Q: Which surface of the target, an ABM domain-containing protein, does this nanobody cover?

Target: MFVICNRIPVAKGHEAEFERLFLERDDSQSQHPLKSFPGFIRNDILRPTREEPYVVLTYWDSKEDFEAWTNSESFREAHRGRGRSEIFAGHPNLEIHEVIKSVVRA

Starting nanobody: QVQLQESGGGLVQAGGSLRLSCAASGSNFSVLQWTWYRQAPGKQREWVATMMLSGYTIYASSVEGRFTLSRDNAKNTVYLQMNSLKPEDTAVYYCNLQTLDGDYWGQGTQVTVSS

Predicted starting complex, target first:
Amino acid sequence: MFVICNRIPVAKGHEAEFERLFLERDDSQSQHPLKSFPGFIRNDILRPTREEPYVVLTYWDSKEDFEAWTNSESFREAHRGRGRSEIFAGHPNLEIHEVIKSVVRA
Amino acid sequence: QVQLQESGGGLVQAGGSLRLSCAASGSNFSVLQWTWYRQAPGKQREWVATMMLSGYTIYASSVEGRFTLSRDNAKNTVYLQMNSLKPEDTAVYYCNLQTLDGDYWGQGTQVTVSS
Repeated sequence: MFVICNRIPVAKGHEAEFERLFLERDDSQSQHPLKSFPGFIRNDILRPTREEPYVVLTYWDSKEDFEAWTNSESFREAHRGRGRSEIFAGHPNLEIHEVIKSVVRA
Repeated sequence: QVQLQESGGGLVQAGGSLRLSCAASGSNFSVLQWTWYRQAPGKQREWVATMMLSGYTIYASSVEGRFTLSRDNAKNTVYLQMNSLKPEDTAVYYCNLQTLDGDYWGQGTQVTVSS
């Protein structure tokens, strides 16, 4: 299981605007493009509680499944927008990790 | 094994335009994120623009409204359209590509804006 971690610095005072952008986009696409894609597990958007960046986590069964998504027509069609630069304090930092242990509640 | 080739740099008068290209070649790689940086002589490298995996583009405030990213996925190429160039835009521009298997850097392309 792999997780794609995107660390997004949001400019001070733009937190509400950033969250509206993400929430409204998810709502306007009532079927999230990833929900039915093979190997997709979960997507989490994390709000910082201190001075950390926002974090978007996307979990996949394998790197190959994620690669198939990035090469898909659905991905190309979904990714044509321009973000508002003023809501960002810097560039996103992308990290890729293999999950080597998971513990979940029963 | 990914190689990046930047092109499109050169000498241009203030107010002019240039389009930079960064072409990725090699086998068996997945594009995650494209970023342009620049470095002027005697200065630290600075962030210019990023095309996120989602396709969103974001820009440093110094270039906002003047520079535009676009991509051609069929050619594994990202473009940086630079309009209304200023002498302070003079720098070597570097392309960075983040993939599933690693991060890659181009060799840089010189942009010189004369007053």

A: It covers a helical patch around target Phe66 and Glu67, the strand carrying Leu94, and the loop containing His91 and Pro92. Numbering runs sequentially along each chain. Structures and binding effects here are model predictions, so experiments might disagree.

Q: What does p.Ser54Gly/p.Tyr56Ile/p.Leu100Trp do for the binder?

A: It ranks higher and becomes the running best. In CDR3, Trp100 keeps leucine's contact with target Phe66, gives up Glu67 and adds Phe2, Ile4, Lys63 and Ile96. In CDR2, Ile56 reaches target Phe22, while binder Gly54 stays peripheral. Greater hydrophobic burial may help, though no substitution is isolated.

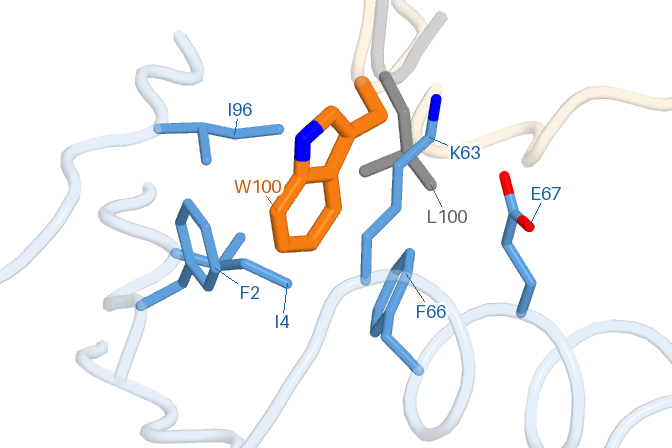
Binder p.Leu100Trp, old side chain gray and new orange, with target residues including Phe2, Ile4 and Phe66 in blue. Here and below, any dashes link polar atoms that lie close in one sampled model; only those that persist from model to model count as bonds in the text.

Q: And p.Thr50Val/p.Met52Asn?

A: This candidate comes out ahead and is carried forward. As the binder shifts, its Val50 contacts target His91 as well as Pro92. Binder Asn52 trades methionine's packing against target Ile8 and Phe22 for a hydrogen bond to Asn6, a natural partner for an amide.

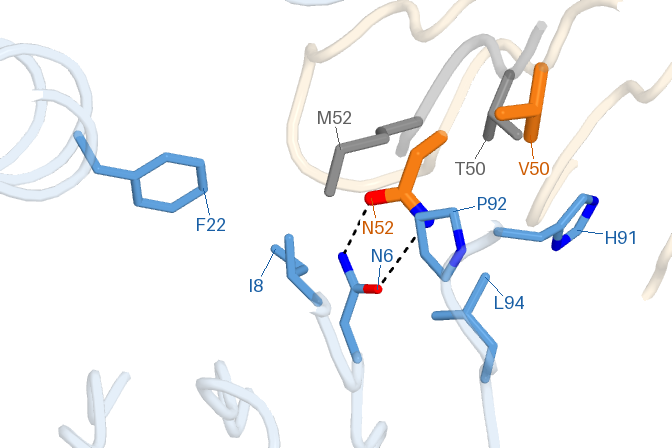
Binder p.Thr50Val/p.Met52Asn with target Asn6, His91 and Pro92.

Q: How does p.Leu53Pro/p.Gln98Lys fare?

A: It ranks far lower. Proline loses leucine's contacts with the target aromatics Phe66, Trp69 and Phe75. The CDR3 lysine rests against target Leu94 without glutamine's hydrogen bond to its backbone, and the binder moves.

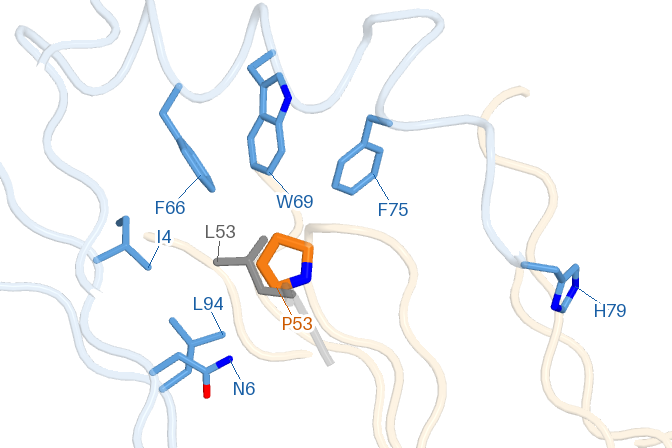
Binder p.Leu53Pro with target Phe66, Trp69 and Phe75.

Q: What about p.Ser30Arg/p.Gln98Lys/p.Gly102Ala?

A: It is predicted to be very damaging. In CDR1, Arg30 hydrogen-bonds to target Asn71 but loses serine's contact with Phe66. Binder Lys98 again misses the backbone bond, and position 102 makes no lasting contact either way.

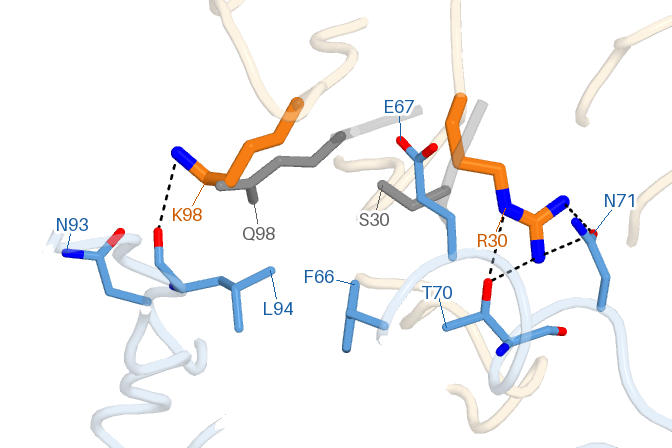
Binder p.Ser30Arg/p.Gln98Lys with target Phe66, Asn71 and Leu94.

Q: And p.Ser30Arg/p.Leu53Pro?

A: It ranks lower. Arginine forms salt bridges with target Glu64 and Glu67, but proline gives up the aromatic contacts, and binder Leu32 leaves target Phe66 and Leu94. Charge pairing apparently falls short of replacing that packing.

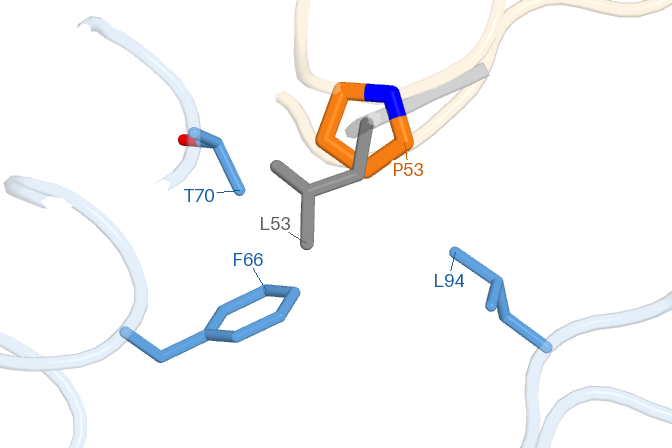
Binder p.Leu53Pro, the old binder overlaid on the new pose, with target Phe66, Thr70 and Leu94.

Q: How about p.Ser30Arg/p.Gln98Lys?

A: That falls far behind, even without Ala102. Binder Arg30 finds no steady partner, and the displaced binder loses hydrogen bonds to target His91 and Leu94.

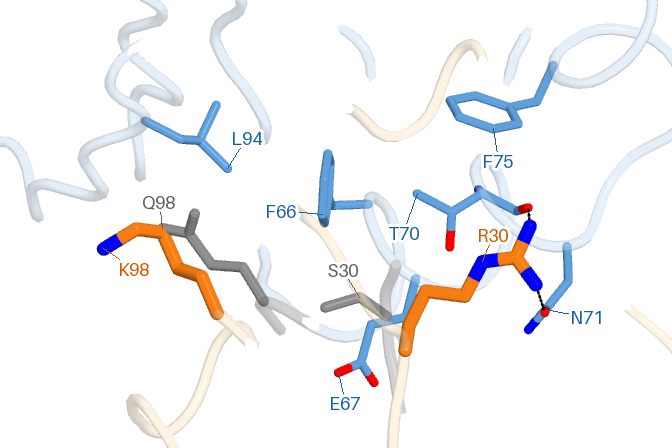
Binder p.Ser30Arg/p.Gln98Lys with target Glu67 and Leu94.

Q: What happens with p.Ser30Arg/p.Asp103Glu?

A: It ranks much lower. Arginine pairs with target Glu67, while binder position 103 stays off the interface. The binder moves, separating its Leu32 from target Phe66 and its Gln33 from target Leu94, which may outweigh the salt bridge.

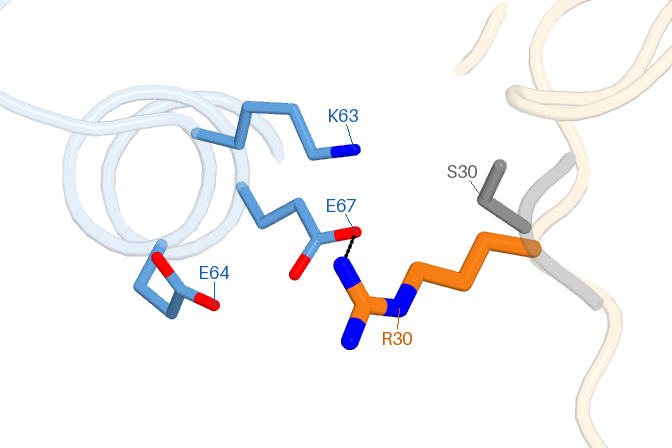
Binder p.Ser30Arg, the old binder overlaid on the new pose, with target Lys63, Glu64 and Glu67.

Q: And p.Asn52Leu/p.Ile56Ser?

A: The prediction puts it far behind. Leucine cannot make the side-chain hydrogen bond to target Asn6, and serine seems too small and polar to replace isoleucine against target Ile8, Phe22 and Phe88.

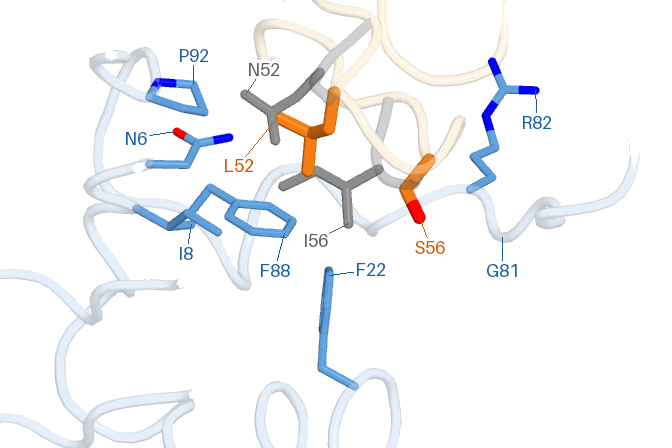
Binder p.Asn52Leu/p.Ile56Ser with target Asn6, Ile8, Phe22 and Phe88.

Q: What of p.Phe29Leu/p.Val31Ser/p.Thr57Ser?

A: It ranks lower. Binder positions 29 and 31 only graze the target, before and after. Binder Ser57 gains a backbone hydrogen bond with target Arg82, but binder Gly54 and Gly55 lose theirs to that stretch, possibly a poor exchange.

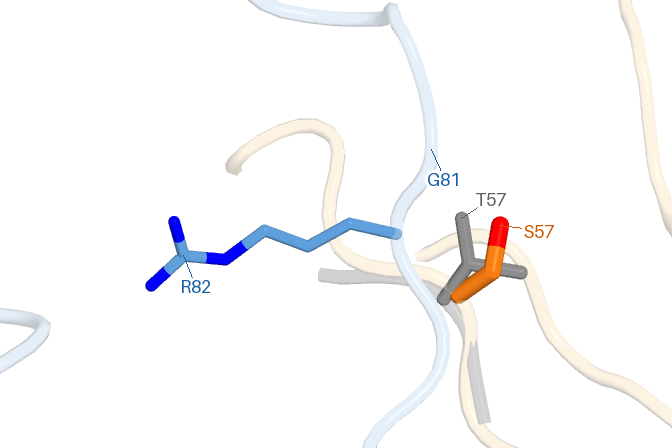
Binder p.Thr57Ser with target Gly81 and Arg82.

Q: How does p.Val31Leu/p.Asn52Arg/p.Gly54Glu do?

A: It is predicted to be strongly damaging. Leucine reaches target Phe75, arginine lies against Ile8 and Pro92, and glutamate takes over the bond to Asn6. Binder Leu32 and Ile56 lose some packing, but the contacts hardly explain so large a drop.

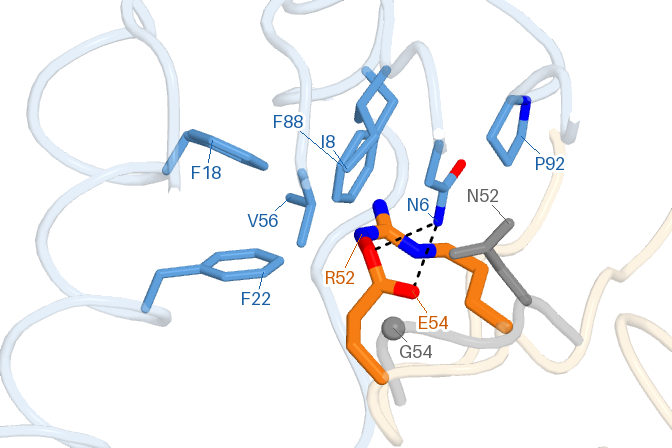
Binder p.Asn52Arg/p.Gly54Glu with target Asn6, Ile8, Phe22 and Pro92.

Q: And p.Gly54Asn/p.Ile56Met?

A: This one comes out behind. Methionine still finds target Phe22 and Phe88, but hydrogen bonds to target Arg82 and Asn6 disappear. Glycine may permit a CDR2 shape that larger residues disturb.

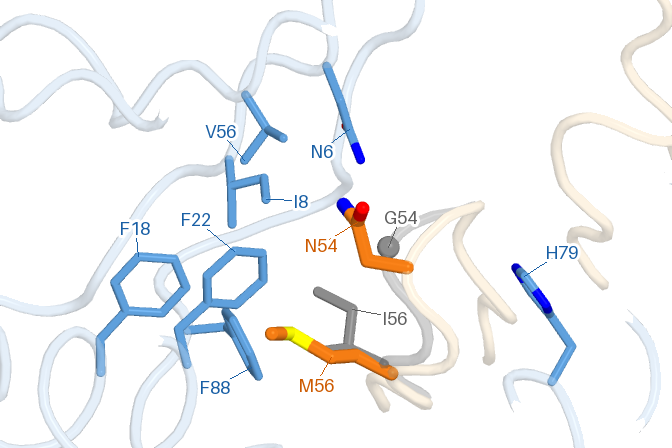
Binder p.Gly54Asn/p.Ile56Met with target Asn6, Phe18, Phe22 and Phe88.

Q: What about p.Val50Thr/p.Leu53Pro?

A: It ranks far lower. Threonine, a polar counterpart of valine, only brushes target His91, and proline swaps leucine's hydrophobic partners for target Thr70. Thinning both patches probably unsettles the binder.

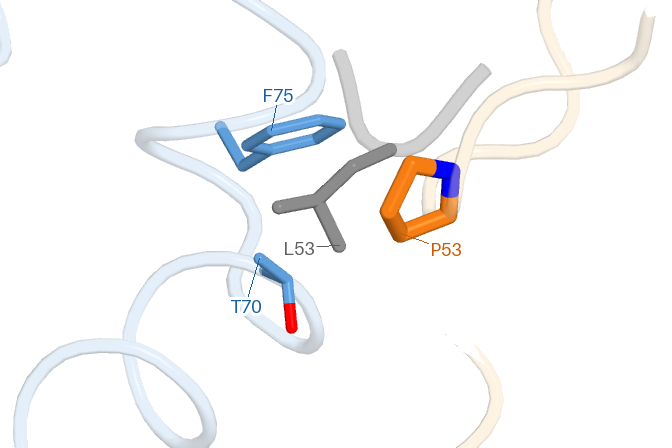
Binder p.Leu53Pro, the old binder overlaid on the new pose, with target Thr70 and Phe75.

Q: Where does p.Ser30Tyr/p.Ile56Asp land?

A: Far behind the running best. Tyrosine adds a hydrogen bond to target Thr70. Aspartate forms a salt bridge with target Arg25 but abandons Ile8, Phe22 and Phe88, again suggesting that binder position 56 needs a hydrophobic side chain.

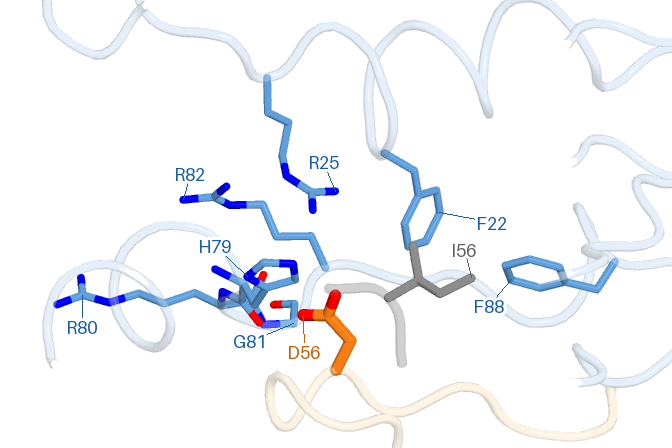
Binder p.Ile56Asp with target Phe22, Arg25 and Phe88.

Q: And p.Ser30Arg/p.Leu53Pro/p.Gln98Lys?

A: It is predicted to be advantageous and becomes the running best, although every pair of these substitutions ranks lower. In a shifted pose, arginine pairs with target Glu67, proline sits against Phe66, Thr70 and Leu94, and lysine hydrogen-bonds to the Leu94 backbone. Binder Gln33 also bonds to that backbone, and binder Tyr37 replaces Thr35 in bonding to target His91. The three together seem to support a fit that no pair achieves.

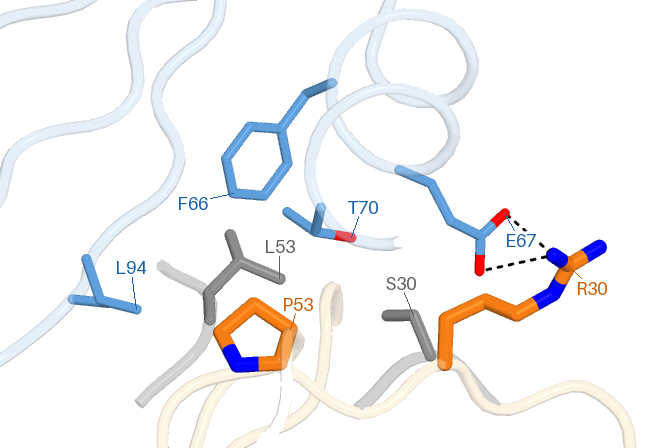
Binder p.Ser30Arg/p.Leu53Pro, the old binder overlaid on the new pose, with target Phe66, Glu67, Thr70 and Leu94.

Q: How does p.Arg30Gly/p.Val50Thr/p.Lys98Glu compare?

A: It ranks much lower. Glycine forfeits the salt bridge to target Glu67, and threonine loosens the contact with His91. The bond to the target Leu94 backbone also goes, plausibly because a charged glutamate side chain cannot donate one.

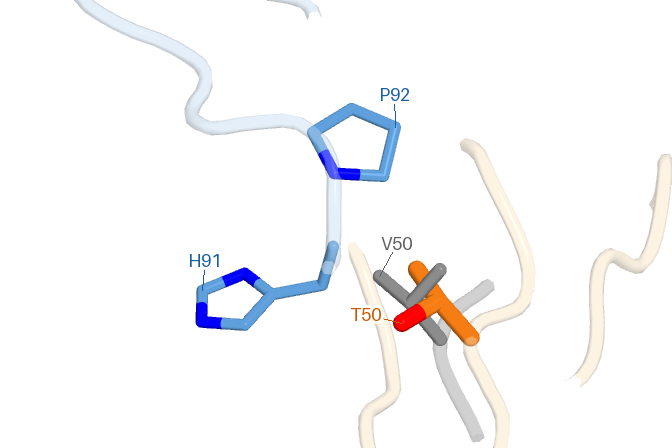
Binder p.Val50Thr with target His91 and Pro92.

Q: What about p.Asn52Met/p.Lys98Gln?

A: It comes out behind. Methionine contacts target Pro92 and Leu94, whereas asparagine in this pose rests on Phe75. Glutamine keeps the backbone bond, but binder Leu32 and Gln33 lose their hold on target Leu94, which may account for the drop.

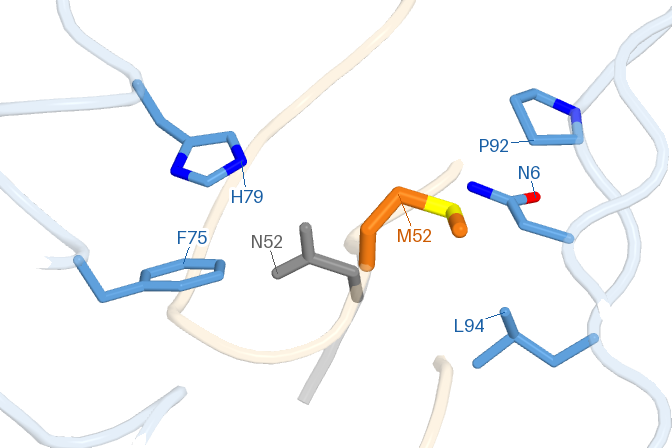
Binder p.Asn52Met with target Phe75, Pro92 and Leu94.

Q: And p.Val50Thr/p.Asn52Met/p.Ile58Val?

A: This candidate ranks lower. Binder Val58 retains isoleucine's partners, target Phe88 and Pro92. The likelier costs are threonine's faint contact with target His91 and the loss of asparagine's packing against Phe75.

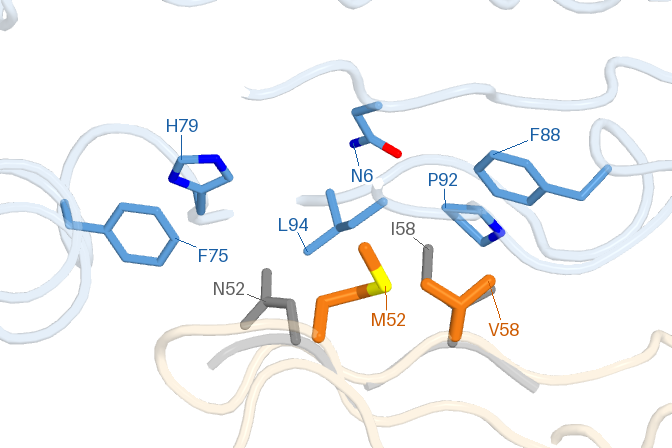
Binder p.Asn52Met/p.Ile58Val with target Phe75, Phe88 and Pro92.

Q: How does p.Pro53Asn/p.Gly54Leu/p.Ile58Val fare?

A: It is predicted to be very damaging. Asparagine only skims the largely nonpolar patch that proline occupies. Leucine reaches target Asn6, Phe66 and Leu94, but its bulk may displace the binder, which loses packing around target His91.

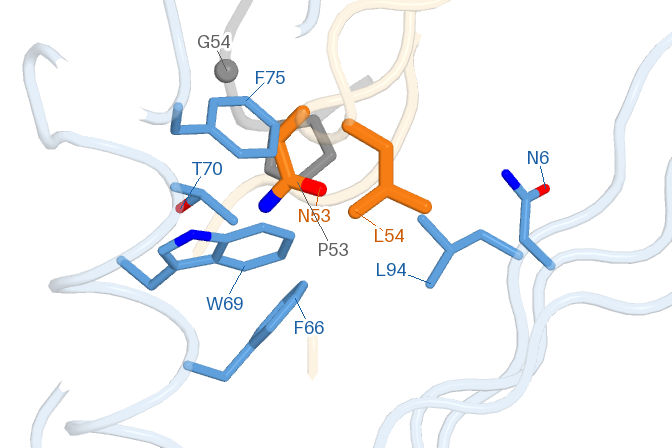
Binder p.Pro53Asn/p.Gly54Leu with target Asn6, Phe66, Thr70 and Leu94.

Q: And p.Ile58Tyr/p.Asp101Lys?

A: It ranks lower. Tyrosine meets the same target residues as isoleucine. Aspartate lies near target Lys63, whereas lysine makes no lasting contact. Losing a favorable charge could matter, but the contacts give no clear cause.

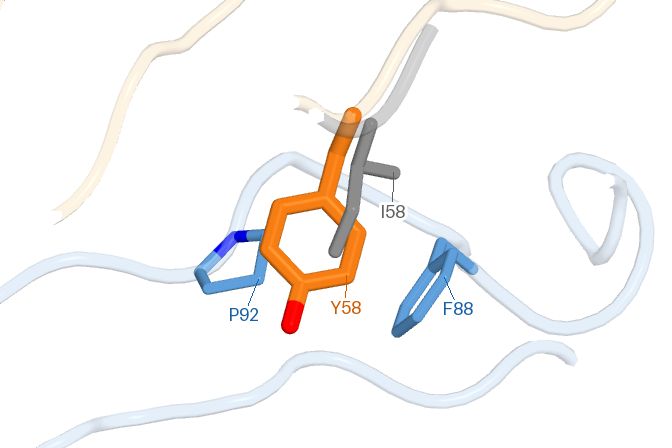
Binder p.Ile58Tyr with target Phe88 and Pro92.

Q: Which design is best overall?

A: The one carrying p.Ser30Arg/p.Thr50Val/p.Met52Asn/p.Leu53Pro/p.Ser54Gly/p.Tyr56Ile/p.Gln98Lys/p.Leu100Trp. It ranks far higher than the start, with a confidently predicted interface.

Final nanobody: QVQLQESGGGLVQAGGSLRLSCAASGSNFRVLQWTWYRQAPGKQREWVAVMNPGGITIYASSVEGRFTLSRDNAKNTVYLQMNSLKPEDTAVYYCNLKTWDGDYWGQGTQVTVSS

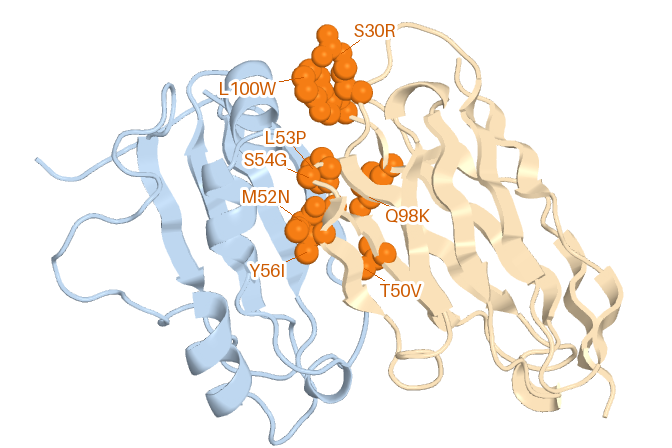
The whole final complex, target pale blue and binder pale orange, with side chains that differ from the start as orange spheres.

Q: What does this target want from a binder?

A: The predictions favor nonpolar packing flanked by well-placed polar bonds. Binder Trp47, Val50 and Ile58 cover the target loop from Phe88 to Pro92, where binder Tyr37 hydrogen-bonds to target His91. Binder Leu32 and the large aromatic Trp100 meet target Ile96, while the binder's small amide Asn52 and hydrophobic Ile56 rest on target Phe75. The backbone of target Leu94 takes hydrogen bonds from binder Gln33 and Lys98, and target Glu67 pairs with binder Arg30.

In the binder, Arg30, Pro53 and Lys98 are favored as a set, and disfavored in pairs. Candidates with threonine at 50, bulkier residues at 52 or 54, serine or aspartate at 56, or glutamate at 98 all come out behind, though always alongside other substitutions. A new salt bridge that costs hydrophobic packing is usually predicted to be a poor trade.